Engineer: The target is an Acidobacteriota protein with a thioredoxin-like fold: MAVSVIEILGSGCPHCYETFRVVRHVVDEAKLACRLDKVESLERMADLGVVSTPAIAFDGKVVFSGRIPKSEEVRRLLGLV

The starting binder is a nanobody, numbered sequentially along its chain: QVQLVESGGGLAKPGGSLRLSCVATGTIRRMDFAGWYRQAPGKDRELVAEISSYGSTFYADSVKGRFTISRDDAKNAVYLQMSDLKSEDTAVYYCNIFSFEEDDGYYRGRNYWGQGTRVTVSS

Modelled complex:
């Protein structure tokens, strides 16, 4: 499954940075061509139904929220394992 | 326009030390992540060390305990202290700065790369 855009949603706190780092490293290791965005827009988070951050969305669909994921969790979400 | 200027590479003996420096010039908003990659002949470029704007660090397993990354935000500088060098550390080392480009609550990442500094560890 080819994910085009991954959004990491949150307030820009340290947990959001670490979430971005974990996702970025997995994407880079797997050589995926998707774009990674950090999103702090409250409107975007409301549109997606995000109530707990950090959150991760694949192509506009939230797939993970509420804590920093482990690398293995990100790999599983992306279908790499 | 942003330029990354690397220095501190060179020749070292096994067990030796080198300190790599990287200074960003130009209009960079901030170093959201800063790090060092390396590429040995015939191999893919690999992440060696990375430090976030909040100070959290990442190290490749092969360099843990031997290399230390640090940053100086006032100078837009990133440093890699390399100790206990091994022949396997021979590579071109590239500075990388990752900066979020803000657009109305959306932040797109932008990578800036140095031209590389060669580290050779020979017995």

Where does it sit?

Analyst: Against the target's helical face from Tyr17 to His25, with CDR3 running alongside target Lys38 to Ser41. Every structure and binding outcome here is predicted, and nothing is measured.

Engineer: Binder Asp32 in CDR1 hydrogen-bonds to target Tyr17, and Arg108 in CDR3 lies near target Arg35. What about asparagine in place of Asp32 and tyrosine in place of Arg108?

Analyst: The pair is predicted to weaken binding greatly. No reliable pose emerges, and neither change can be blamed alone.

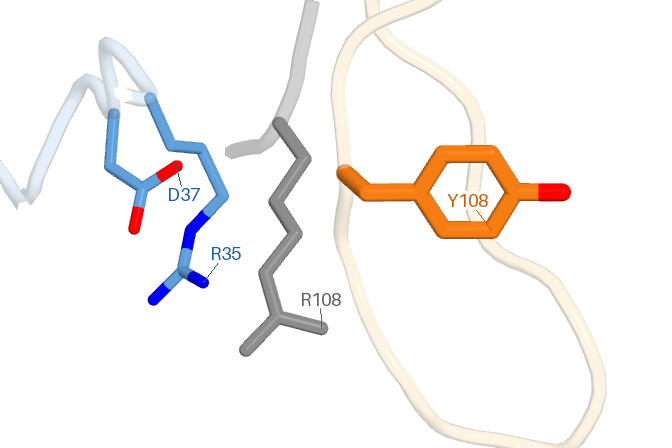
Tyrosine in place of Arg108, overlaid on the earlier pose near Arg35 and Asp37, with the old side chain gray, the new orange and target residues blue. Each close-up shows one of several predicted models, with close polar atoms joined by dashes; a bond that most other predictions lack is treated as absent in the text.

Engineer: Glu50 in CDR2 forms salt bridges with target Arg21 and Arg24, while Tyr107 in CDR3 grips target Lys38 and Glu40. And tyrosine in place of Glu50, with methionine in place of Tyr107?

Analyst: That comes out far behind in the prediction. Its placement is uncertain, but losing the acid beside those arginines may contribute.

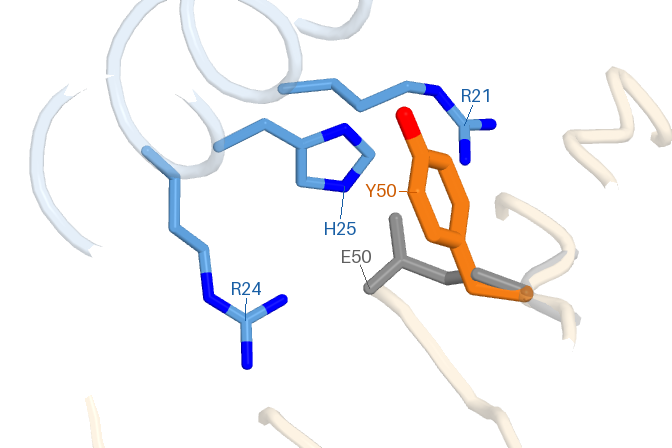
Tyrosine in place of Glu50, overlaid on the earlier pose near target Arg21, Arg24 and His25.

Engineer: Phe33 in CDR1 rests against target Tyr17 and Arg21. How does tryptophan in place of Phe33 fare?

Analyst: It is predicted to be very damaging. No dependable pose results; perhaps the larger ring does not fit.

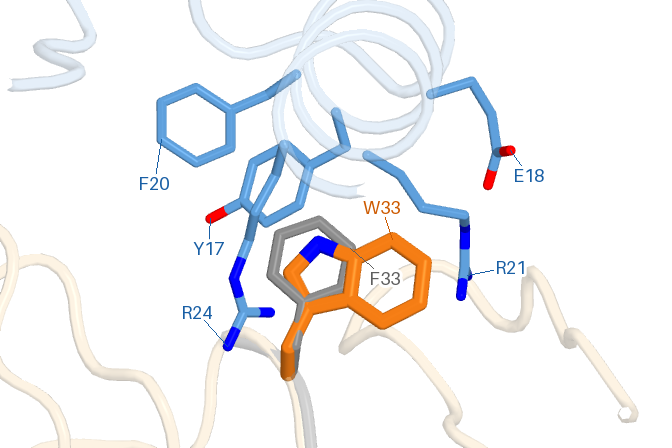
Tryptophan in place of Phe33, overlaid on the earlier pose near target Tyr17 and Arg21.

Engineer: Tyr54 in CDR2 covers target Cys13, Pro14 and Tyr17 and hydrogen-bonds to Gly12's backbone. Phe100 in CDR3 meets target Tyr17, Phe20 and Lys38. What about phenylalanine in place of Tyr54 and leucine in place of Phe100?

Analyst: The modelled interface improves, making this the incumbent, our best design so far. Both keep their packing, though the Gly12 bond goes. Binder Arg108 gains a salt bridge to target Asp37, while binder Ser56 and Asn111 each lose a hydrogen bond. Credit cannot be divided.

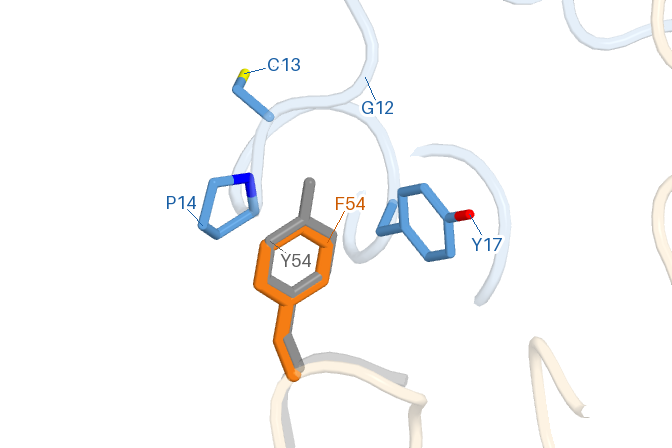
Phenylalanine in place of Tyr54, beside target Gly12, Cys13, Pro14 and Tyr17.

Engineer: Ser52 in CDR2 only grazes target Arg21. And tryptophan in place of Ser52?

Analyst: It is predicted to diminish binding sharply. The pose becomes uncertain, possibly for lack of room.

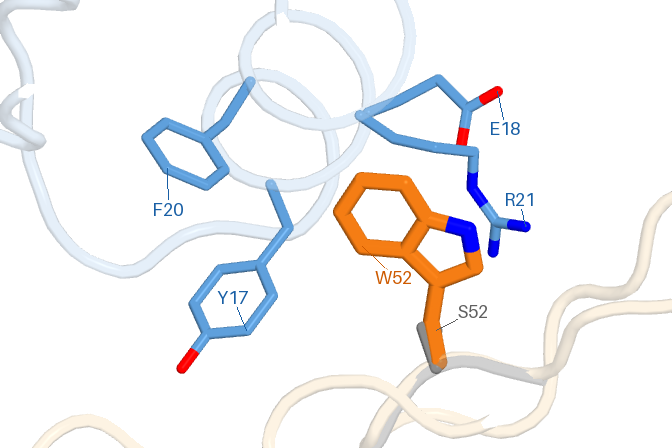
Tryptophan in place of Ser52, overlaid on the earlier pose near target Tyr17 and Arg21.

Engineer: Phe33 now also touches target Phe20, and Phe58 in CDR2 leans on target His25. What follows from aspartate in place of Phe33 and tyrosine in place of Phe58?

Analyst: The modelled interface deteriorates. Asp33 pairs with target Arg21 and Arg24, but Tyr58 leaves His25, and binder Arg30 and Asp32 lose their hydrogen bonds to Tyr17. The new salt bridges apparently fail to compensate.

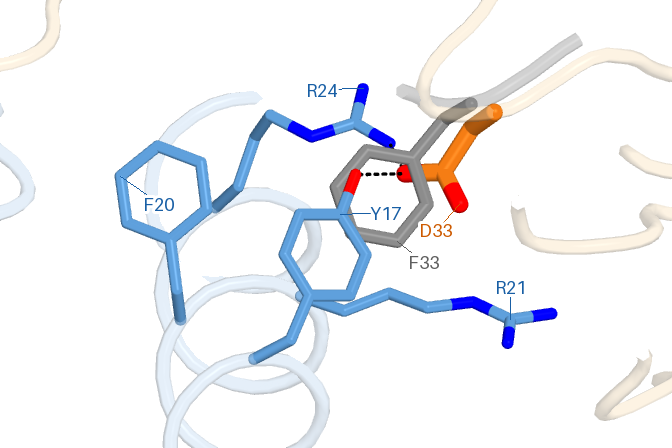
Aspartate in place of Phe33, among target Tyr17, Phe20, Arg21 and Arg24.

Engineer: Thr57 in CDR2 just brushes target Arg21. What about aspartate in place of Thr57?

Analyst: It is predicted to be tolerated, with no clear gain, so the incumbent stays. Asp57 likewise hardly reaches Arg21, which probably explains the indifference.

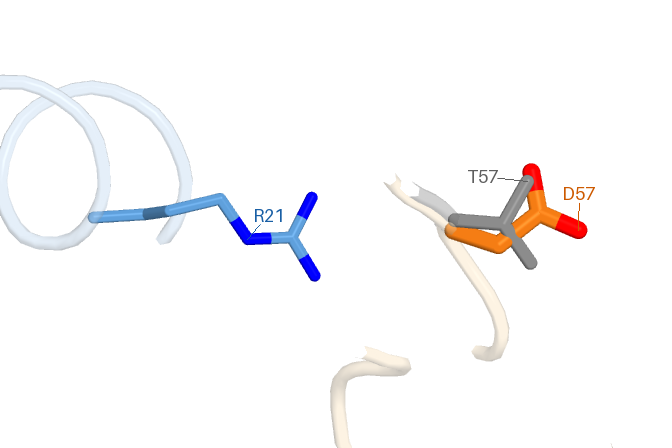
Aspartate in place of Thr57, near target Arg21.

Engineer: Tyr106 in CDR3 lies against target Val39 and Arg44. And aspartate in place of Tyr106?

Analyst: That is predicted to weaken binding severely. Aspartate makes only glancing contacts, so it probably cannot replace the ring's packing, and it brings negative charge near target Glu40.

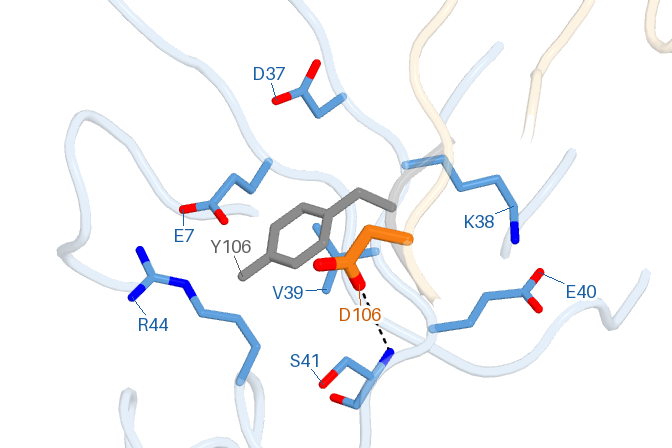
Aspartate in place of Tyr106, near target Val39, Glu40 and Arg44.

Engineer: Phe54 covers the target's Pro14 patch, and Gly105 in CDR3 bonds backbone to backbone with target Glu40 and Ser41. What about tryptophan in place of Phe54 and proline in place of Gly105?

Analyst: The prediction puts that far behind, without a trustworthy pose. Proline lacks a backbone hydrogen to donate and restricts the loop, but either change could be responsible.

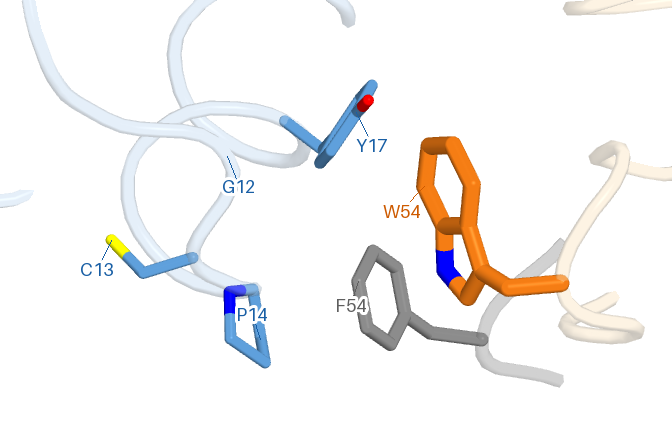
Tryptophan in place of Phe54, beside target Cys13, Pro14 and Tyr17.

Engineer: With Phe54 on that patch and Arg108 paired with target Asp37, how do tyrosine in place of Phe54 and tyrosine in place of Arg108 fare?

Analyst: They are predicted to diminish binding. Tyr54 regains the Gly12 bond, but Tyr108 scarcely reaches Asp37. The lost salt bridge may matter in this setting.

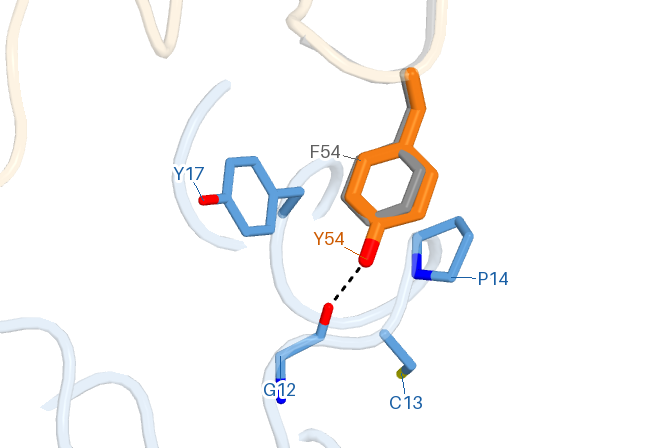
Tyrosine in place of Phe54, beside target Gly12, Cys13, Pro14 and Tyr17.

Engineer: Phe33 sits among target Tyr17, Phe20 and Arg21, and Arg108 touches target Arg35 and Asp37. And threonine in place of Phe33, with lysine in place of Arg108?

Analyst: The modelled interface deteriorates badly, leaving no credible pose. Lysine keeps the charge, so I suspect the missing ring, though that is not isolated.

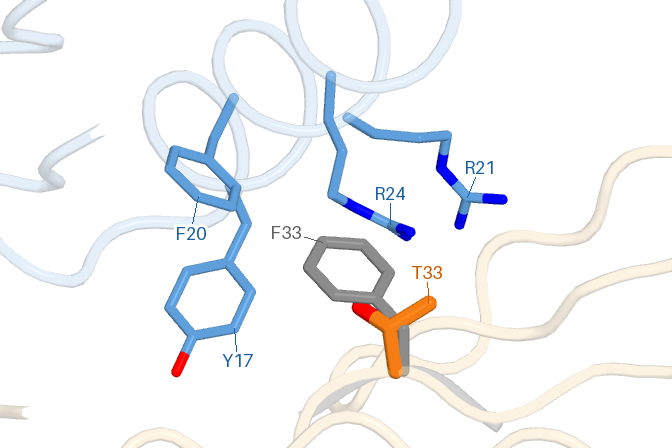
Threonine in place of Phe33, overlaid on the earlier pose near target Tyr17, Phe20 and Arg21.

Engineer: Asp32 both touches and hydrogen-bonds to target Tyr17. What about threonine in place of Asp32?

Analyst: It is predicted to be highly damaging. Threonine keeps the contact but loses the bond, suggesting that the bond matters.

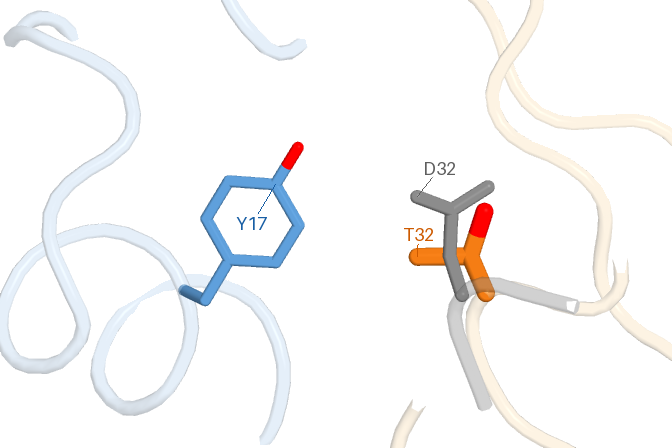
Threonine in place of Asp32, beside target Tyr17.

Engineer: Leu100 contacts target Tyr17, Phe20 and Lys38, and Arg108 still pairs with target Asp37. What about phenylalanine in place of Leu100 and tyrosine in place of Arg108?

Analyst: Together they are predicted to boost binding and become the incumbent. Phe100 keeps those neighbours, Tyr108 settles against Asp37, and binder Asn96 and Asn111 gain hydrogen bonds to target Arg24. Removing the repulsion from Arg35 may help, but Tyr108 also appears in losing variants, so context probably matters.

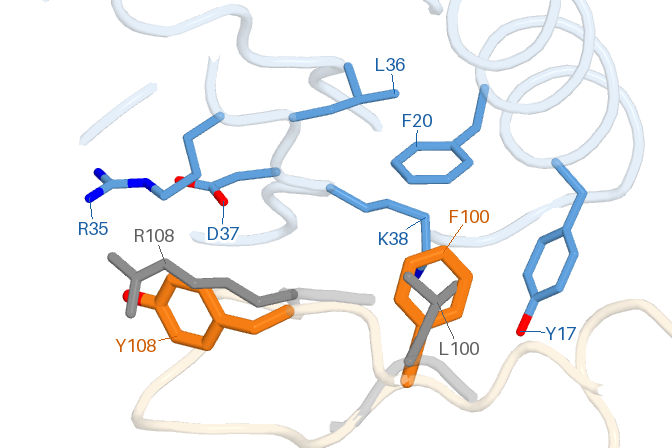
Phenylalanine in place of Leu100 and tyrosine in place of Arg108, near target Tyr17, Phe20, Asp37 and Lys38.

Engineer: Phe58 now touches target Arg21 and His25. And isoleucine in place of Phe58?

Analyst: It is predicted to be advantageous and joins the incumbent. Isoleucine keeps only the Arg21 contact, so the contacts do not explain the gain.

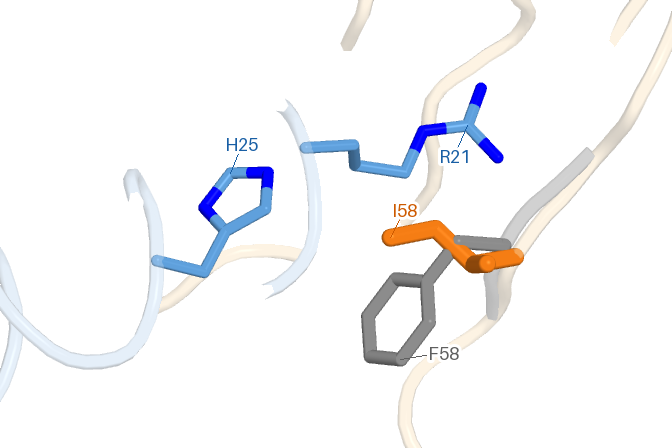
Isoleucine in place of Phe58, near target Arg21 and His25.

Engineer: Glu50 holds target Arg21, Arg24 and His25, while Ser56 in CDR2 hydrogen-bonds to target Glu18 and Arg21. What about tryptophan in place of Glu50 and glutamine in place of Ser56?

Analyst: That variant comes out far behind in the prediction, with no reliable pose. Again an aromatic replaces the acid, a plausible cause but never tested alone.

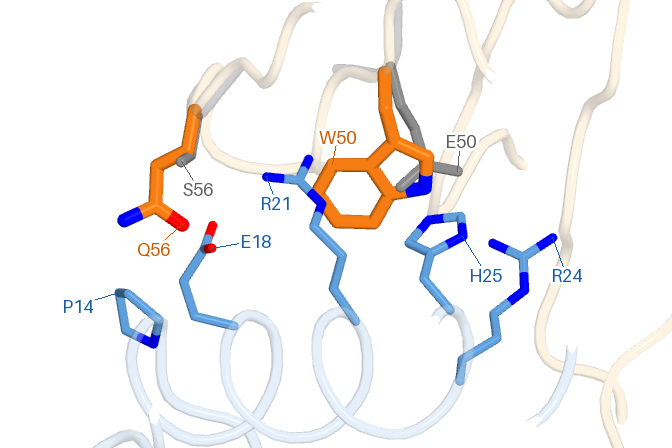
Tryptophan in place of Glu50 and glutamine in place of Ser56, overlaid on the earlier pose near target Glu18, Arg21 and Arg24.

Engineer: With Glu50 at those arginines and Phe54 over target Cys13, Pro14 and Tyr17, what of aspartate in place of Glu50 and tyrosine in place of Phe54?

Analyst: They are predicted to weaken binding. Asp50 keeps the salt bridges, and Tyr54 gains the Gly12 bond but loses Cys13. Either the shorter acid or the added hydroxyl could be the cost.

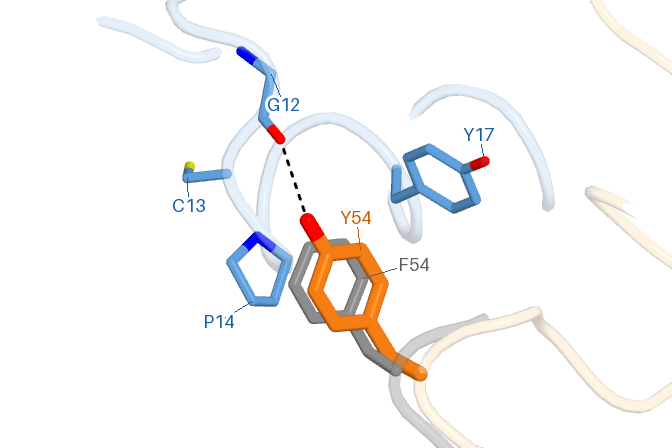
Tyrosine in place of Phe54, near target Gly12, Cys13, Pro14 and Tyr17.

Engineer: Phe100 nestles among target Tyr17, Phe20 and Lys38. And tyrosine in place of Phe100?

Analyst: The modelled interface deteriorates markedly. The ring keeps its neighbours, but framework Asp44 loses its salt bridge to target Lys31. Perhaps the hydroxyl is poorly accommodated and shifts the binder.

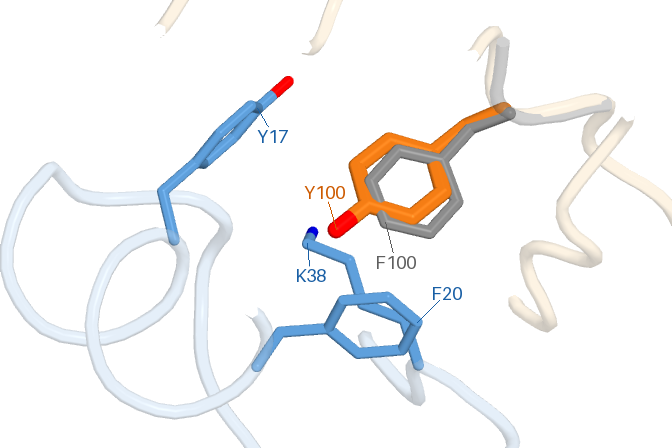
Tyrosine in place of Phe100, among target Tyr17, Phe20 and Lys38.

Engineer: Which design is best overall?

Analyst: The one with phenylalanine in place of Tyr54, isoleucine in place of Phe58 and tyrosine in place of Arg108. It comes out far ahead of the start in the prediction, with a confidently modelled interface: QVQLVESGGGLAKPGGSLRLSCVATGTIRRMDFAGWYRQAPGKDRELVAEISSFGSTIYADSVKGRFTISRDDAKNAVYLQMSDLKSEDTAVYYCNIFSFEEDDGYYYGRNYWGQGTRVTVSS

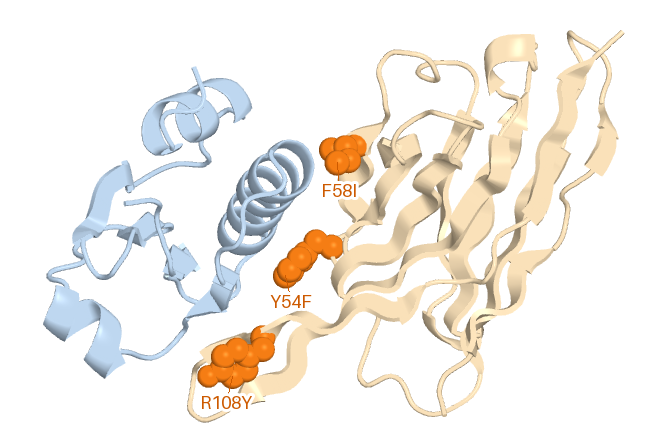
The final complex, target pale blue and binder pale orange, with side chains that differ from the start as orange spheres.

Engineer: What does this target want from a binder?

Analyst: The predictions favor nonpolar packing around target Tyr17 and Phe20, from binder Phe33, Phe98 and Phe100, with Asp32 hydrogen-bonding to Tyr17. They favor Glu50 facing target Arg21 and Arg24, and Ile58 against Arg21. Along the target's strand, they favor Tyr106's ring and retain the backbone pairing of binder Gly105 and Tyr107. Binder Phe54 and Tyr108 are supported only in combination with other changes.

They disfavor tryptophan at binder positions 33 and 52, threonine at 32, aspartate at 106 and a hydroxyl on Phe100. An extra hydrogen bond or salt bridge does not guarantee better predicted binding.